# Side-chain requirements for binding a luciferase domain-containing protein

A tryptophan on a loop marks the edge of an otherwise largely helical site on the target, a luciferase domain-containing protein from Streptomycetaceae. Beside it lies a surface of leucines, valines and serines, bordered by charged residues. All structures and binding effects described here come from computation, not experiment.

The target sequence, possibly a single domain of the protein, is: MNAARRAMEQLQTWPDLTGAPASCGTGLALQVDQCEIVHFHDDRSADLHLTVLAIRHLAAELERSTAIRVLSSSPWVTVRLDCATDADVLLSLTSVALQAHSARSGTGSSPQPPCNLHRVTIRKGQGG

The starting design, an 88-residue minibinder, is: QTYEEQIKEFIQQQKRRLKRFEALVKKKKEEDEEEEEEFEEMLEEIKKVMREMAKELKKAKSPEEIEEVMLEFMKIFLEFYKKFERRR

Predicted structure:
């Protein structure tokens, strides 16, 4: 079982998260109360709605990673999922995201920001 | 979702990560003793960080304090993850 599928299956056991077709039109979303938290567009990476504030706090650490990509002004990060450790990092970051979103529960209808689909390329080892 | 539930979930995720690292160390011990020592040192550091995180999370008094503690420890976990990225 690959890392992305393992992460998706683990996250689906969390009581807060429900699966639905991703609003971007590609893949599976995991959401809390119709707020999308994670998108799985393929079996190789995931987009995580980490929030601008959390990204700002973690900016130096995220920037130093080769597996995590941050776009300016995007509240989403893209995580490469090549191994079990990558999946564990995604799960840990998802807990951070859930905490950040819970502090903002109960706001009225807000447009969800677009995910990173087609905006980020995570470099993999070549020849593979 | 209460503070206790969110703390429990985050700690459970770190426990899963620790179990995966233990499995990797056992496999590497059979294949390469030099990398085993580096992974074992990293494993002991992660265990220490998990214990400190649990203590700090129990002291947290608000959702914002919980978020701050989780962010601080996530900085540390990303540093360990960076070391793993370099080994690929």
């Amino acid at each position: 079982m690959n890392a992305a599928r393992r992460a998706m299956e683990q996250l689906q056991t969390w009581p807060d998260l429900t699966g639905a077709p991703a609003s971007c039109g590609t893949g599976l979303a995991l959401q809390v109360d119709q707020c999308e938290i994670v998108h799985f567009h393929d079996d190789r990476s995931a987009d995580l709605h980490l929030t601008v504030l959390a990204i700002r706090h973690l900016a130096a650490e995220l920037e130093r990673s080769t597996a995590i990509r941050v776009l300016s002004s995007s509240p989403w990060v893209t995580v490469r999922l090549d191994c079990a450790t990558d999946a564990d990092v995604l799960l840990s970051l998802t807990s951070v995201a859930l905490q950040a979103h819970s502090a903002r529960s109960g706001t009225g209808s807000s447009p969800q920001p677009p995910c990173n689909l087609h905006r980020v390329t995570i470099r993999k080892g070549q020849g593979g | 979702q209460t503070y206790e539930e969110q703390i429990k979930e985050f700690i459970q995720q770190q426990k899963r990560r620790l179990k995966r690292f233990e499995a990797l160390v056992k496999k590497k011990k059979e294949e390469d003793e030099e990398e085993e020592e580096e992974f074992e040192e990293m494993l002991e550091e992660i265990k220490k960080v998990m214990r400190e995180m649990a203590k700090e999370l129990k002291k947290a008094k608000s959702p914002e304090e919980i978020e701050e503690v989780m962010l601080e420890f996530m900085k540390i976990f990303l540093e360990f993850y960076k070391k793993f990225e370099r080994r690929r």

The binder meets the target through its first and third helices. On the first, F10 rests against target S92 and S95, Q13 touches W14, and R20 pairs with D88. On the third, M70, L71 and M74 cover a patch around target L58 and V96, while Y81 lies near V89. Each round modifies the incumbent, the best design so far, and is judged against it. Substituted positions always belong to the binder.

## 1. Position 70

Substituting M to V at position 70 is predicted to be neutral. The methionine, on the third helix, reaches target S95, V96 and Q99, whereas the shorter valine retains only V96. Binder E67 gains contact with target A103, and the first helix exchanges some contacts, but the incumbent stays.

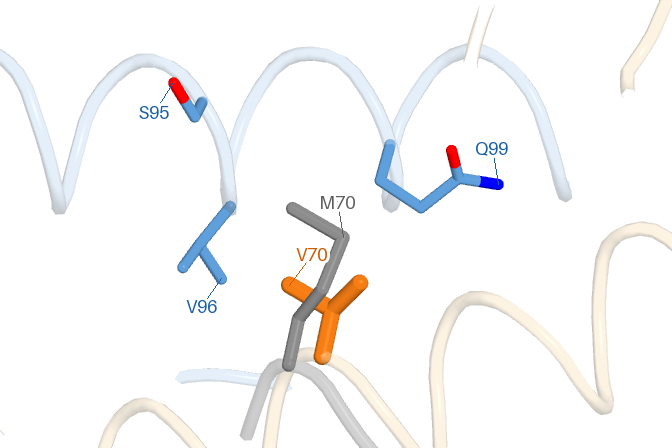
M to V at position 70 beside target S95, V96 and Q99, with the old side chain gray, the new one orange and target residues blue. Throughout, dashed lines are the polar contacts of just the one model drawn; the description keeps to bonds found in a majority of the models.

## 2. Positions 70 and 81

Together, M to S at position 70 and Y to H at position 81 are expected to leave affinity about unchanged. Serine only grazes target V96 and Q99. Histidine, farther along the same helix, preserves the tyrosine's packing against target T85 and V89 and its hydrogen bond to D86, so a smaller polar ring seems adequate. Neither substitution is kept.

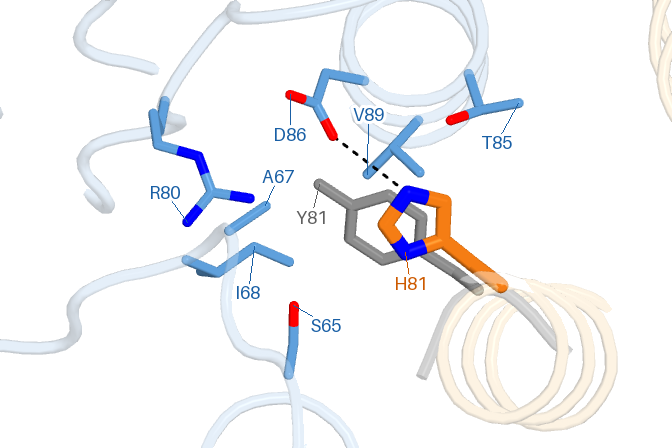
Y to H at position 81, with target residues including T85, D86 and V89.

## 3. Position 70

The predicted effect of M to L at position 70 is neutral. Leucine keeps the contact with target Q99 but gives up S95 and V96. Since valine and serine are also tolerated, the methionine's broad coverage appears dispensable, although it remains in the incumbent.

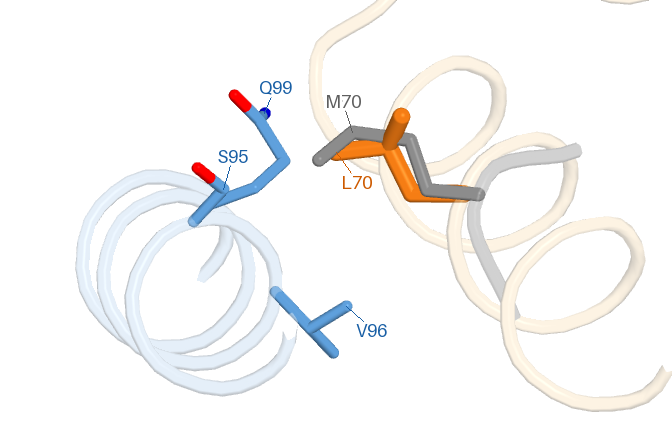
M to L at position 70, with target S95, V96 and Q99.

## 4. Position 88

R to W at position 88 is expected neither to help nor to hurt. The binder's terminal arginine forms a salt bridge with target D86 but also approaches the like-charged R80. Tryptophan trades both for packing against target C83. Attraction and repulsion may have largely cancelled, and the arginine is retained.

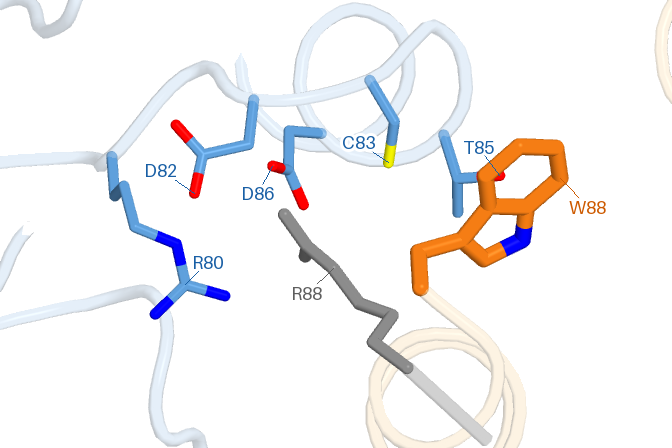
R to W at position 88, with target residues including R80, C83 and D86.

## 5. Positions 20 and 88

Combining R to K at position 20 with R to F at position 88 is predicted to be neutral. On the first helix, lysine conserves the positive charge and the salt bridge to target D88. Phenylalanine finds no lasting partner, which suggests that the terminus contributes little. The incumbent stands.

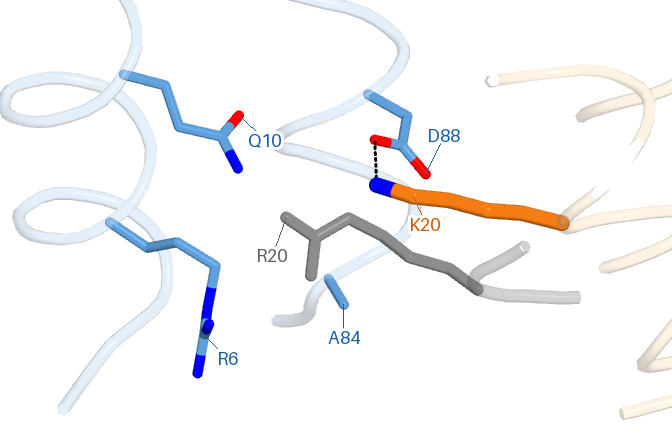
R to K at position 20, with target R6, Q10, A84 and D88.

## 6. Positions 17 and 81

R to A at position 17 with Y to L at position 81 is predicted to be strongly deleterious. The binder adopts a different pose. Position 17, on the first helix, leaves target D88 and merely brushes S95 and Q99, while position 81 moves from around D86 and V89 to S92 and L93. This round cannot separate the two effects, and the pair is discarded.

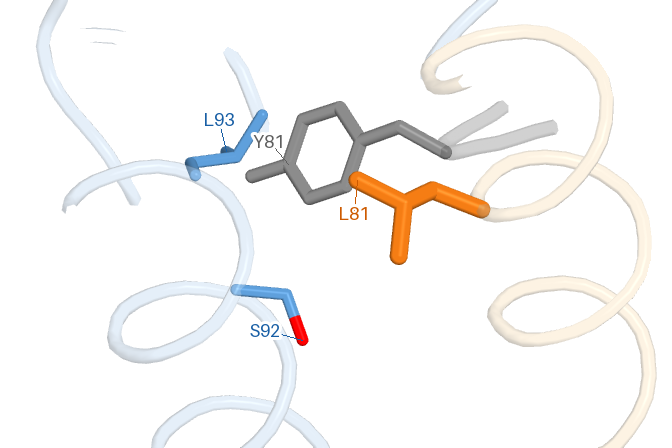
Y to L at position 81 near target S92 and L93, with the old binder laid onto the new pose.

## 7. Positions 10 and 84

Pairing F to N at position 10 with F to H at position 84 is expected to reduce affinity, and neither is kept. Asparagine loses the ring's packing against target S92 and S95 and scarcely reaches Q99; the salt bridge from binder R20 to target D88 also disappears. Position 84 has no stable target contact in either form. Lost packing at position 10 is the more direct explanation, but an effect of position 84 on the binder's fold cannot be excluded.

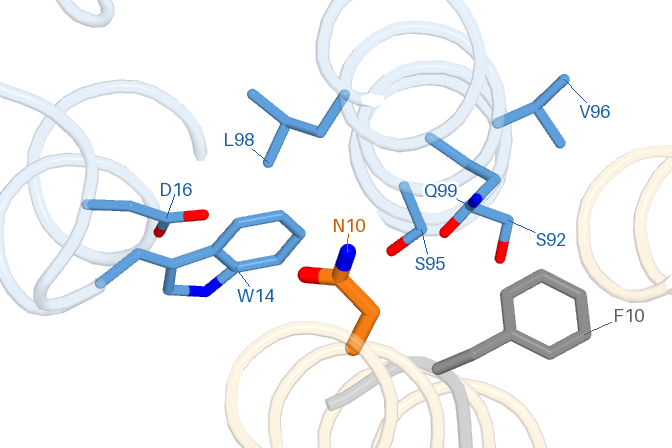
F to N at position 10, with target residues including S92, S95 and Q99.

## 8. Position 9

No appreciable change in affinity is expected from E to K at position 9. The glutamate, on the first helix, only skims target W14, and lysine similarly skims P15. Charge probably matters little this far toward the rim, and the incumbent is unchanged.

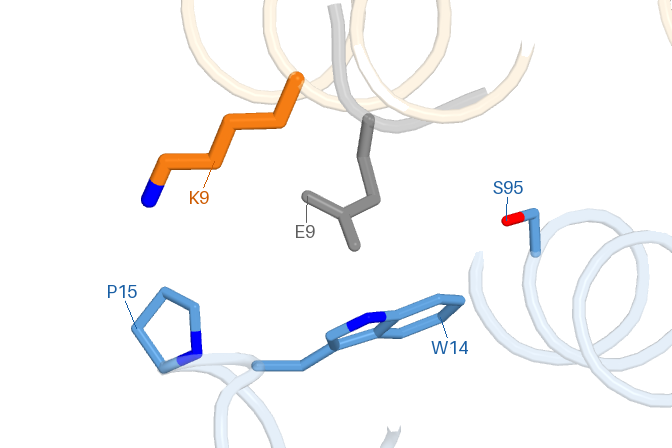
E to K at position 9, with target W14, P15 and S95.

## 9. Position 74

M to A at position 74 is expected to hurt. From the third helix, methionine spans target L58, S92, L93 and V96, but alanine reaches only L58. The first helix also loses its contact with target W14 and its salt bridge to D88. The methyl group probably leaves a hydrophobic hollow underfilled, so methionine stays.

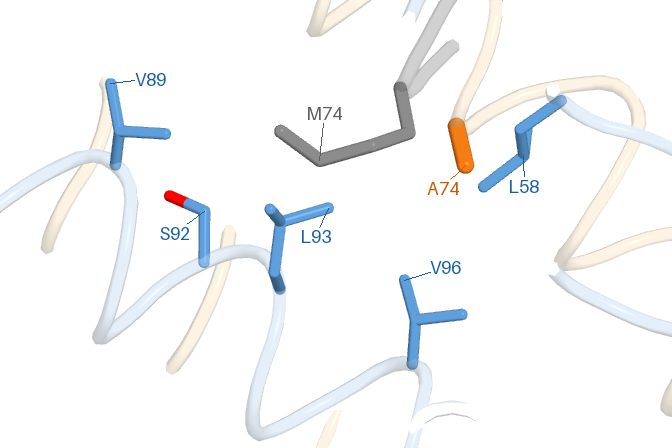
M to A at position 74, with target L58, V89, S92, L93 and V96.

## 10. Position 81

Y to F at position 81 is predicted to be neutral. Removing the hydroxyl removes the hydrogen bond to target D86, yet the ring still rests on T85 and V89. Histidine also preserves this packing, which suggests that the ring matters more than the hydrogen bond. Tyrosine is retained.

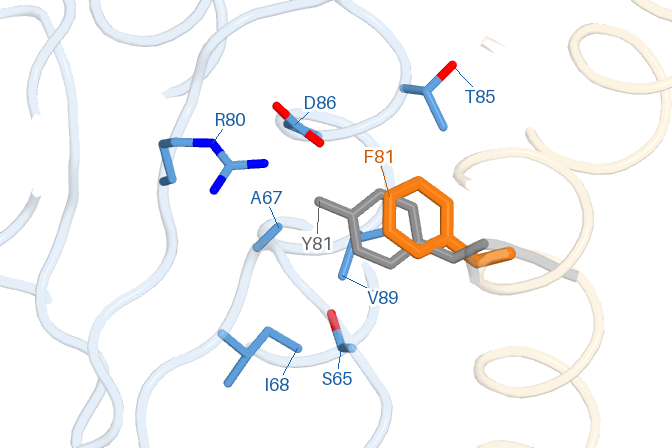
Y to F at position 81, with target residues including T85, D86 and V89.

## 11. Positions 81 and 85

Y to W at position 81 together with E to A at position 85 is expected to reduce affinity sharply. The variant cannot be placed reliably on the target and is dropped. Tryptophan may be too bulky for the tyrosine's place beside target A67 and V89, while alanine cannot make the glutamate's hydrogen bonds to S65 and T66. Either change, or both, could be responsible.

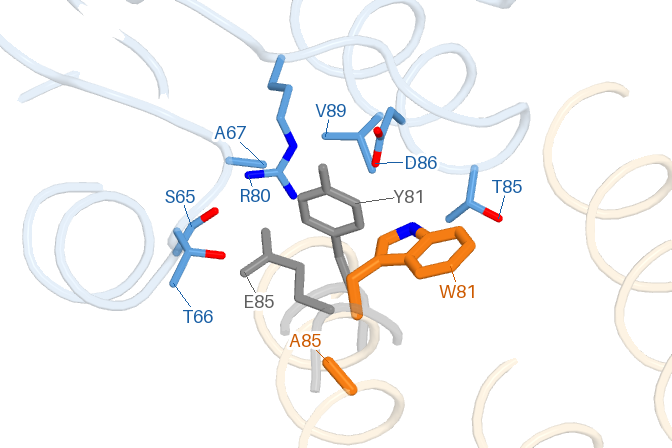
Y to W at position 81 and E to A at position 85, laid onto the earlier pose, with target residues including S65, T66, D86 and V89.

## 12. Position 71

A strongly deleterious effect is predicted for L to P at position 71. Leucine lies against target A54, H57, L58 and V96, whereas the proline variant has no dependable pose. Lacking a backbone amide hydrogen, proline probably distorts the third helix as well as removing packing, so the result does not measure the side chain's value alone. Leucine stays.

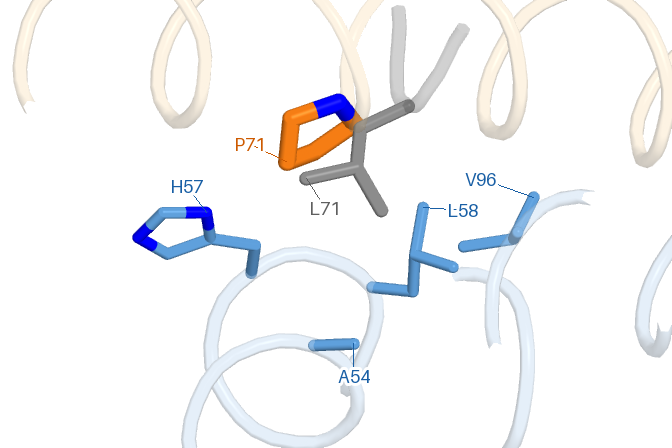
L to P at position 71, with target A54, H57, L58 and V96.

## 13. Position 79

E to D at position 79 is expected to make little difference to affinity. The shorter acid, on the third helix, keeps the salt bridge to target R64 but lies near the like-charged E61, and binder Y81 loses contact with target D86. Either acid appears to serve, and the incumbent stands.

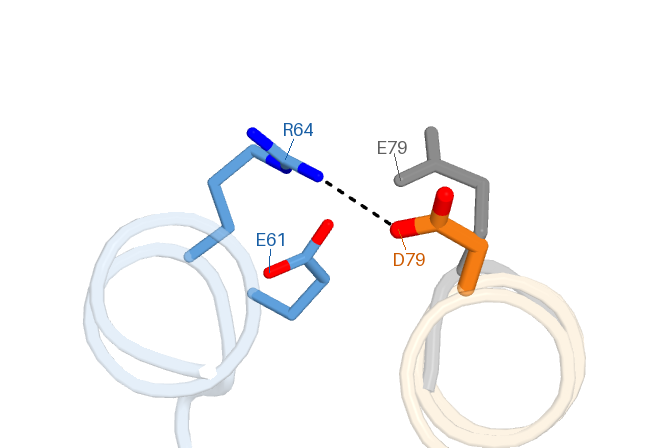
E to D at position 79, with target E61 and R64.

## 14. Position 74

M to W at position 74 is expected to hurt severely and is rejected. No credible pose emerges to replace the methionine's fit among target L58, S92, L93 and V96. Taken with the alanine result, this suggests a hollow of limited size, which a flexible side chain can fill but a rigid indole overcrowds.

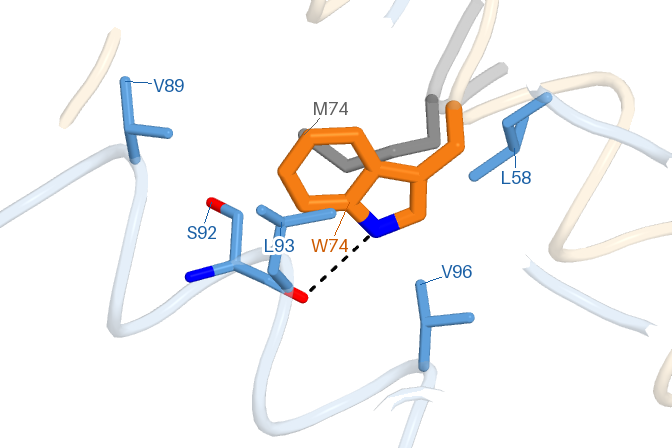
M to W at position 74, with target L58, V89, S92, L93 and V96.

## 15. Position 13

Q to N at position 13 is predicted to be beneficial, and the variant becomes the incumbent. Glutamine, on the first helix, packs against target W14 and L91, while asparagine, one methylene shorter, makes only glancing contact with W14. The contacts do not explain the gain.

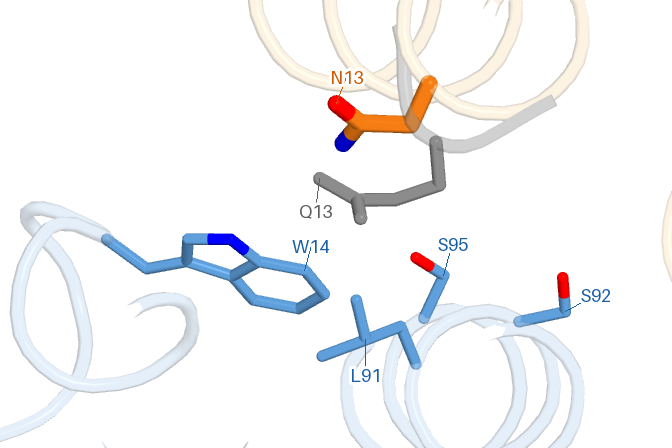
Q to N at position 13, with target W14, L91, S92 and S95.

## 16. Position 17

R to A at position 17 is expected to enhance affinity and is carried forward alongside N13. In the incumbent, arginine hydrogen-bonds to the backbone of target D88 and lies against D88, L91 and S92; alanine touches only D88. Binder Q6 gains hydrogen bonds to target D16 and Q99, and binder E9 meets W14, although binder P63 and M74 lose contact with Q99 and V96, respectively.

Removing the long side chain may let the first helix settle more favorably. The result also points to leucine at position 81, or the combination, as the problem in round 6, though that design lacked N13.

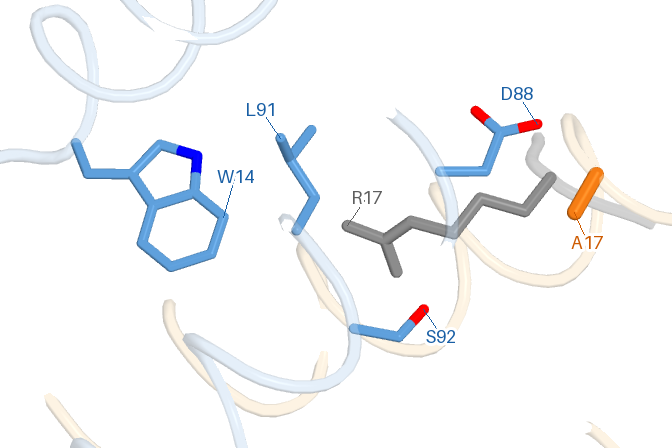
R to A at position 17, with target W14, D88, L91 and S92.

## 17. Positions 20 and 24

R to F at position 20 with L to H at position 24 is predicted to be beneficial, and both are kept. The pose shifts. Phenylalanine gives up the salt bridge to target D88 and packs against R6, Q10, A87, D88 and L91. A turn along the helix, histidine rests on target A84 and T85 and hydrogen-bonds to D88, where leucine hardly reached T85.

The pair plausibly broadens the packing while still giving the aspartate a polar partner, but neither substitution can be credited alone.

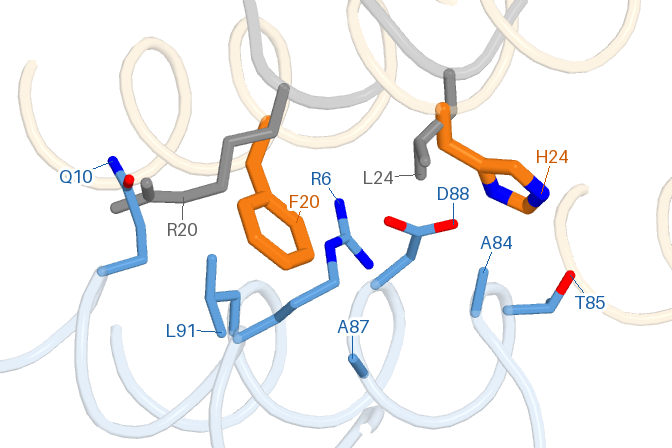
R to F at position 20 and L to H at position 24, with the old binder laid onto the new pose and target residues including R6, A84, D88 and L91.

## The resulting design and what the target favors

The best design carries N13, A17, F20 and H24, all on the first helix. It has a confidently modelled interface and is predicted to bind far better than the starting design.

Its sequence is: QTYEEQIKEFIQNQKRALKFFEAHVKKKKEEDEEEEEEFEEMLEEIKKVMREMAKELKKAKSPEEIEEVMLEFMKIFLEFYKKFERRR

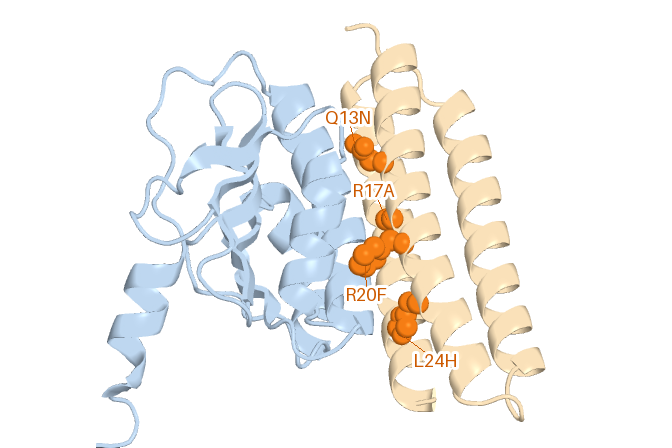
The final complex, with the target pale blue, the binder pale orange and side chains that differ from the start as orange spheres.

The predictions favor a hydrophobic third helix over target L58, L93 and V96, supplied by binder L71, M74 and L78. Position 74 appears to need a medium-sized, flexible side chain. Position 81 accepts tyrosine, phenylalanine or histidine against target V89, and either acid at position 79 can pair with target R64.

On the first helix, they favor short side chains at positions 13 and 17, facing target W14 and L91, with F20 and H24 together around target D88. F10 is probably worth preserving. Positions 9, 70 and 88 tolerate every replacement tried, but none brings a predicted gain.

The predictions argue against alanine or tryptophan at position 74 and proline at position 71. Leucine or tryptophan at position 81, alanine at 85, asparagine at 10 and histidine at 84 also warrant caution, although each was tested only as part of a pair.